# Shaping a minibinder against V-type proton ATPase subunit F

The target is eukaryotic subunit F of the V-type proton ATPase, a rotary proton pump. Its binding site is a largely hydrophobic surface of strands flanked by helices and loops.

Target sequence: MTTAFKDRNLLAVIGDEDTITGLLLAGIGHVERGKKNFLVVDSKTQVSAIEATFQEYTERKDIAILLINQHVAEKIRPTVDKYTQAFPALLEIPSKDHPYDPSKDSILKRVQKLFGD

Starting 70-residue minibinder: NEELSEEEEEEEELREFIKFMKRFIKKQLRNFIKILEELYKKAKGPEDEEKRERIREFIEFLNYPIDLVN

In silico complex, binder last:
Amino acid sequence: MTTAFKDRNLLAVIGDEDTITGLLLAGIGHVERGKKNFLVVDSKTQVSAIEATFQEYTERKDIAILLINQHVAEKIRPTVDKYTQAFPALLEIPSKDHPYDPSKDSILKRVQKLFGD
Amino acid sequence: NEELSEEEEEEEELREFIKFMKRFIKKQLRNFIKILEELYKKAKGPEDEEKRERIREFIEFLNYPIDLVN
Repeated sequence: MTTAFKDRNLLAVIGDEDTITGLLLAGIGHVERGKKNFLVVDSKTQVSAIEATFQEYTERKDIAILLINQHVAEKIRPTVDKYTQAFPALLEIPSKDHPYDPSKDSILKRVQKLFGD
Repeated sequence: NEELSEEEEEEEELREFIKFMKRFIKKQLRNFIKILEELYKKAKGPEDEEKRERIREFIEFLNYPIDLVN
């Protein structure tokens, strides 16, 4: 029996400044125990930093949901598409300037692979 | 004369964006659950017992985060 379900109570966010600002005001993505639960991505942010943070958040055992702007997910699409862990739940979200395109979201394929061999 | 200032308009736009985003996240969580439910229906044999149990646990988990977003 895994305890991941009961130990996970945080939300993490990888996204642009507008998205992070809005979600922080809603109480999502704050600093906890000296760790940030968010990464602000701008034009200067290296793809390697995005990938490293994605790996860190998906390996943490206290994060329930990882939110990522879809336009940021596109920069690391192979990594996102290969993500098949149930926890944290990975959700692609729109930003103010970048609408969500469901055809780019791999959620169906990822969940099918997780369980559907 | 009775129009909102630019600052008040920007604050209202931010509040509407937050409401939209919370609703969108909940919609995405419900979609995740729907996908899991379809997989559960397909897992019918005794060889799939552990898979069914894992799927049920994840559905219960995803219902919990919906409350966190509220």

All structures and effects on binding here are computed predictions, not measurements. Replacements are always in the binder, and each design is built on and compared with the reference, the best design so far.

## The central patch and its flanks

Problem: M21L+F24Y+L36Q+Y64E is predicted to bind better than the start. Agree or disagree?

Solution: Disagree; it is predicted to bind worse. Originally, M21 and F24 meet target I93 and P94, L36 meets target V111 and F115, and Y64 meets target F5. Added polarity may suit these greasy partners poorly, but the variant cannot be placed reliably.

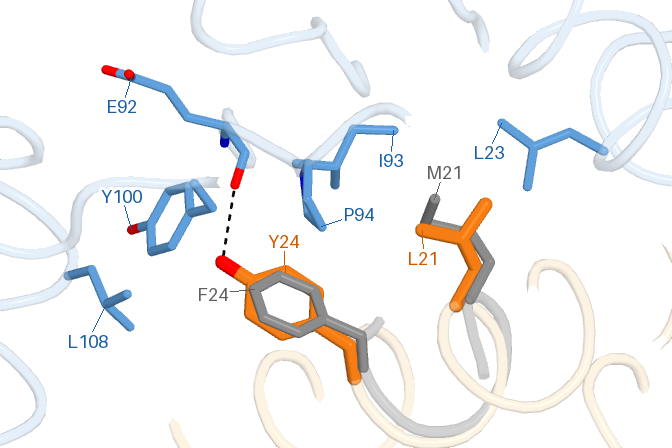
F24Y and M21L (old side chains gray, new orange) are shown with target L23, I93, P94 and Y100 (blue). Dashes in these pictures mark polar contacts in a single prediction; some don't hold up in repeat predictions, and the text doesn't count them.

Problem: What happens to predicted binding with M21I+L36F?

Solution: It decreases. M21 sits against target L23, I93 and P94, and L36 against target V111 and F115. Both replacements remain hydrophobic, suggesting a shape mismatch, though no dependable structure confirms it.

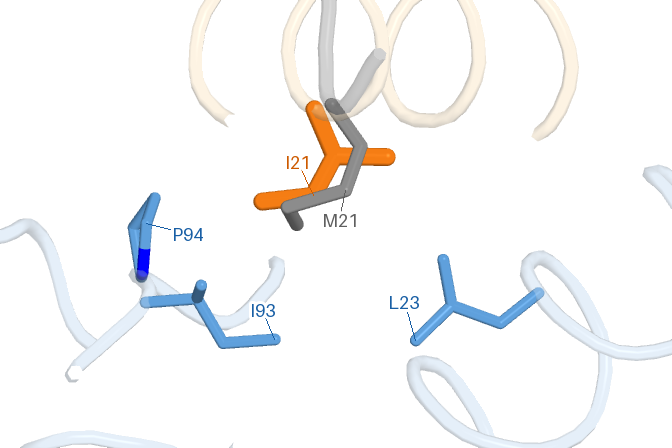
M21I is shown with target L23, I93 and P94.

Problem: Is F32M+P65N neutral for binding?

Solution: No, it is predicted to be beneficial, and becomes the reference. M32 keeps target I107 but loses target V111, while N65 touches target I65 as proline did. Greater flexibility might help, but the contacts do not explain the gain.

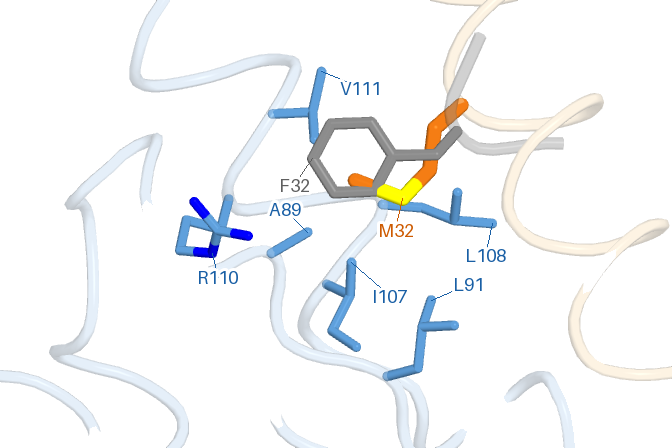
F32M is shown with target L91, I107 and V111.

Problem: F24Y+L68P: gain, loss, or wash?

Solution: A large predicted loss. F24 nestles against target I93, P94 and Y100, whereas L68 only grazes target N9 and G29. Burying a hydroxyl or putting proline in a helix could each be costly; the new arrangement is uncertain.

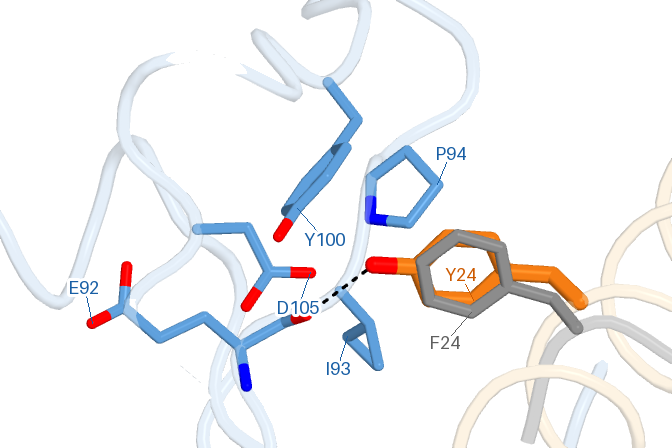
F24Y is shown with target I93, P94 and Y100.

## The target's C-terminal helix and nearby loops

Problem: K51R+I55R would impair recognition of the target. True?

Solution: Not true; predicted recognition stays about steady, and the reference stands. R51 preserves the hydrogen bond to the backbone of target F115. R55 leans on that residue too, its long aliphatic stem perhaps standing in for isoleucine.

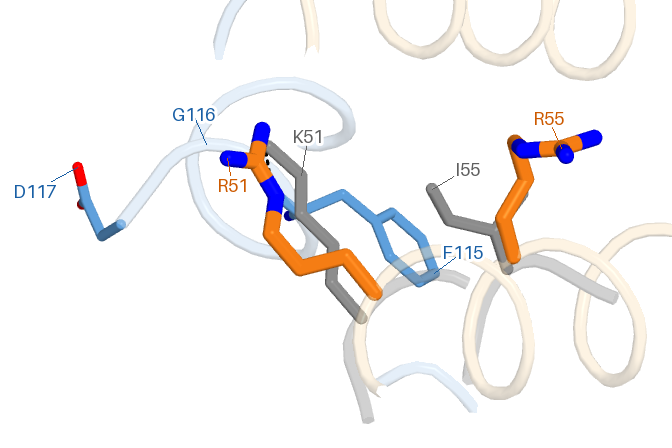
K51R and I55R are shown with target F115, G116 and D117.

Problem: M32A+I35F+L39F+Y64L is expected to bind better than the reference. Agree or disagree?

Solution: Disagree; it is expected to bind worse. A32 still touches target I107, both new phenylalanines reach target Q112, and L64 meets target F5 where tyrosine brushed target R8. Broader contact brings no net benefit, possibly because the rings crowd the helix or alanine leaves a gap.

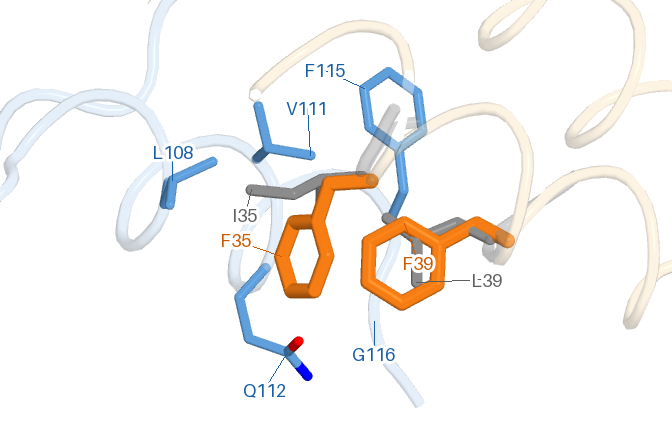
L39F and I35F are shown with target L108, V111, Q112 and F115.

Problem: How does binding respond to F17Q+Q28H+L39F+E60T?

Solution: Modelled binding decreases. Q17 loses the ring's contacts with target S95 and K96, and H28 rests against target Y100 without glutamine's hydrogen bond. These losses may outweigh F39 spreading along the target helix and T60 settling against target F5, or F39 may itself be too bulky.

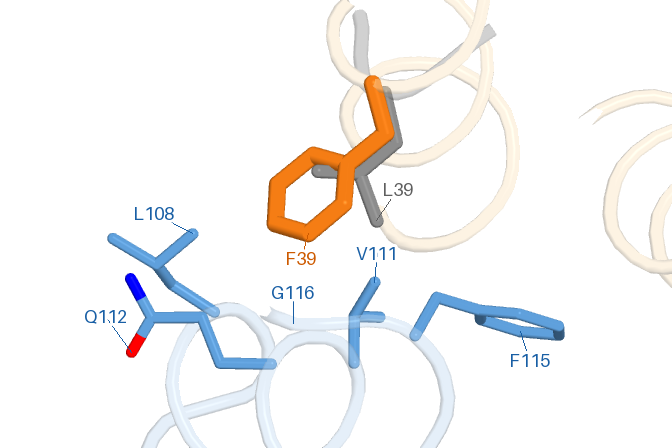
L39F is shown with target L108, V111, Q112 and F115.

Problem: Is F20M+E60S a neutral change?

Solution: Yes, it is predicted to be roughly neutral, and is not kept. Methionine takes over the ring's nonpolar contact with target P94, while position 60 still only skims target F5.

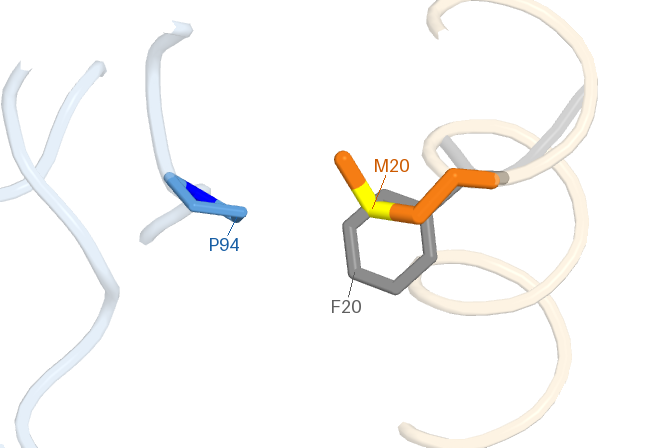
F20M is shown with target P94.

Problem: Is L39M+F58I a gain, a loss, or a wash?

Solution: A large predicted gain, giving a new reference. M39 settles on target F115, which leucine scarcely reached. I58 retains target A86 and F115 and trades target F87 for L114. Nearby, F61 gains target R8 and P88, and Y64 hydrogen-bonds to the backbone of target R8. Together, the replacements may let both binder helices seat better.

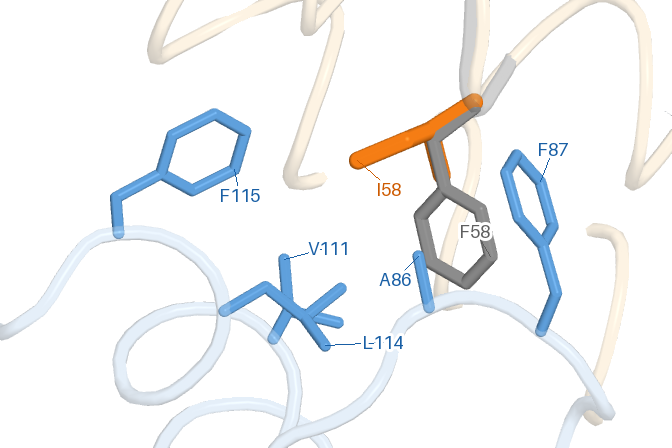
F58I is shown with target A86, F87, L114 and F115.

## The central strands and the outer edges

Problem: F24V+E60Y would impair recognition. True?

Solution: True; predicted recognition suffers greatly. V24 loses target I93 and Y100 and hardly reaches target P94. Y60 keeps target F5 but loses target M1. A hollow left by the central ring is a plausible cause, though neither replacement is tested alone.

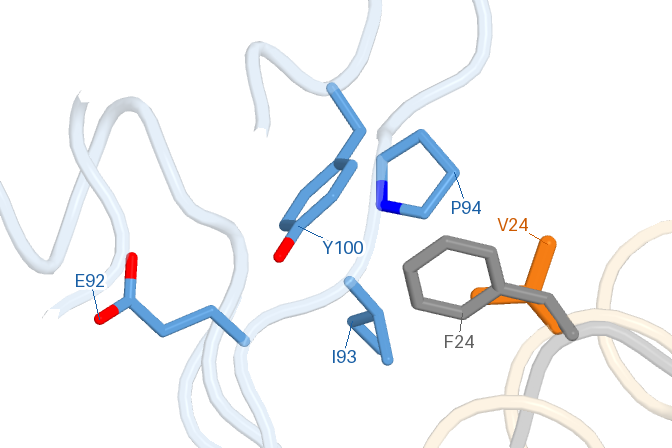
F24V is shown with target I93, P94 and Y100.

Problem: K22R+F24S+I58L+E60W improves predicted binding. Agree or disagree?

Solution: Disagree; predicted binding is far worse, with no trustworthy placement. In the reference, K22 touches target I28, I58 target L114, and E60 target F5. Small, polar serine probably cannot replace F24 against target I93, P94 and Y100, but the other replacements may contribute.

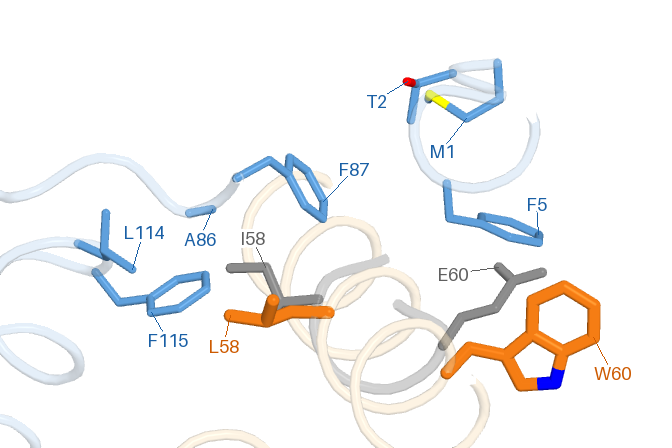
I58L and E60W are shown with target F5, A86, L114 and F115.

Problem: What does F17Q+I25W+Q28Y+Y64I do to binding?

Solution: Computed binding decreases sharply. I25 normally fits against target L67 and L91, while Q28 hydrogen-bonds to target Y100, and Y64 to target R8 and N9. Large rings may overfill the centre, and isoleucine's side chain cannot hydrogen-bond, but the new contacts are unresolved.

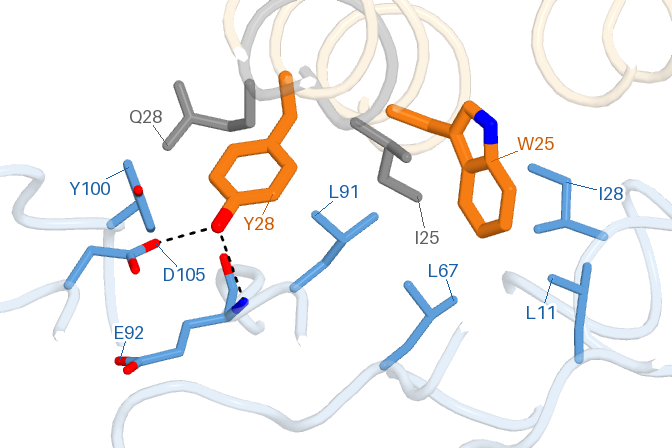
Q28Y and I25W are shown with target L67, L91 and Y100.

Problem: Is F20I+M39V neutral as far as binding goes?

Solution: No, it is predicted to be strongly detrimental. I20 lets go of target P94, although V39 still touches target F115. These shorter, beta-branched side chains may lack reach and favor a helix less.

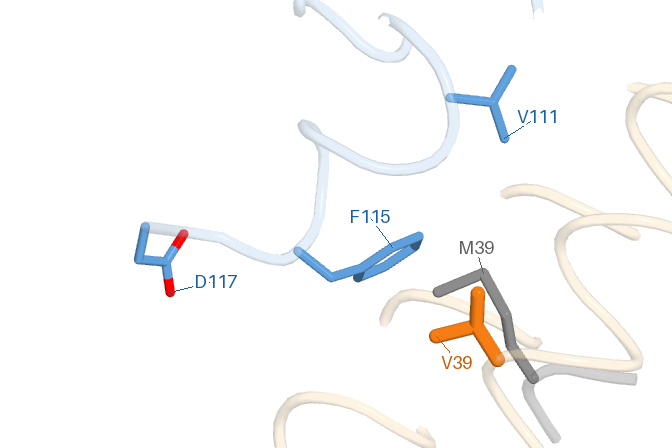
M39V is shown with target V111 and F115.

## The target's N-terminal helix and the adjoining strands

Problem: I18V+M21L+L62Q+D67E: gain, loss, or wash?

Solution: A predicted gain, and this becomes the reference. Position 18 shifts from target A26 to target G22 and L23, while L21 keeps methionine's partners. Positions 62 and 67 still make little or no contact. L14 gains target D18 and I25 gains target I93, hinting at a snugger first binder helix, though no single replacement can be credited.

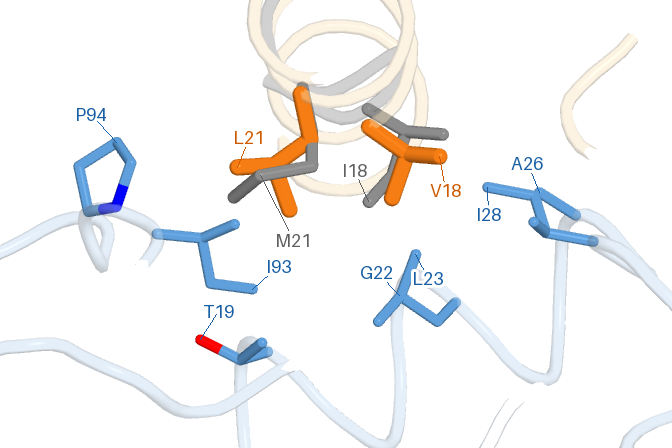
M21L and I18V are shown with target G22, L23, A26, I93 and P94.

Problem: Q28K+R56L would impair recognition. True?

Solution: Not true; modelled recognition is about unchanged, so the reference stays. K28 keeps the hydrogen bond to target Y100, adding another to the backbone of target E92 and a salt bridge with target D105. The cost of stripping water from the charges may offset these. Position 56 makes no lasting contact either way.

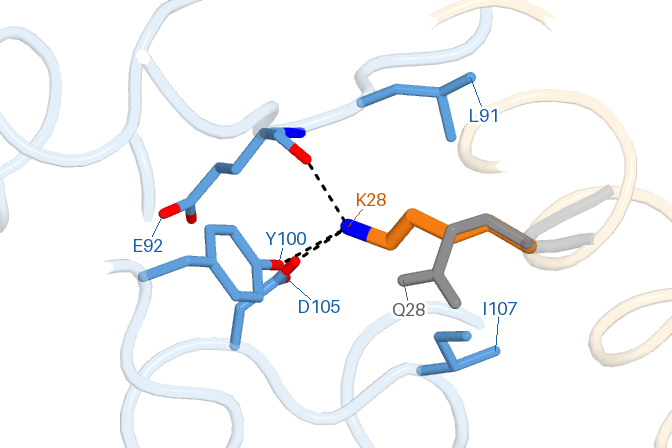
Q28K is shown with target E92, Y100 and D105.

Problem: F17H+I25Y is a better predicted binder than the reference. Agree or disagree?

Solution: Disagree; it is predicted to bind worse. H17 keeps target S95 and K96, adding a hydrogen bond to the latter's backbone. Y25 trades target I93 for I65, and its bulk and hydroxyl may suit these nonpolar strands poorly.

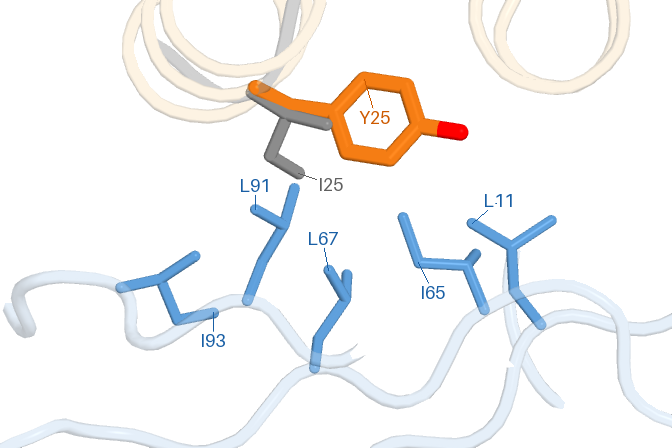
I25Y is shown with target I65, L67, L91 and I93.

## The whole interface

The best design carries F32M+P65N, L39M+F58I and I18V+M21L+L62Q+D67E. It is predicted to bind far better than the start, with a confidently modelled interface.

Final sequence: NEELSEEEEEEEELREFVKFLKRFIKKQLRNMIKILEEMYKKAKGPEDEEKRERIREIIEFQNYNIELVN

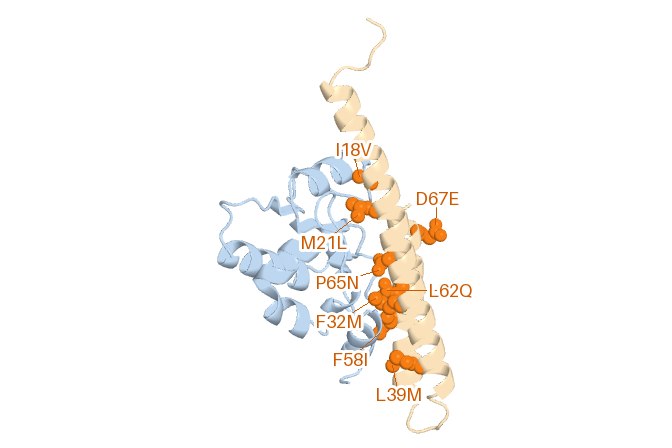
The final complex is shown with the target pale blue, the binder pale orange and side chains differing from the start as orange spheres.

The predictions favor a hydrophobic face of carefully sized side chains. Binder V18 meets target G22 and L23, while binder L21, F24 and I25 cover the patch around target I93. Binder M32, M39 and I58 line the target's C-terminal helix, and the rings of binder F61 and Y64 hold target F5 and R8.

Binder position 20 appears to accept phenylalanine or methionine against target P94, and position 28 glutamine or lysine, both able to hydrogen-bond to target Y100. Although the replacements come in groups, the predictions argue against replacing F24, putting aromatic rings at 25 or 39, or pairing beta-branched residues at 20 and 39.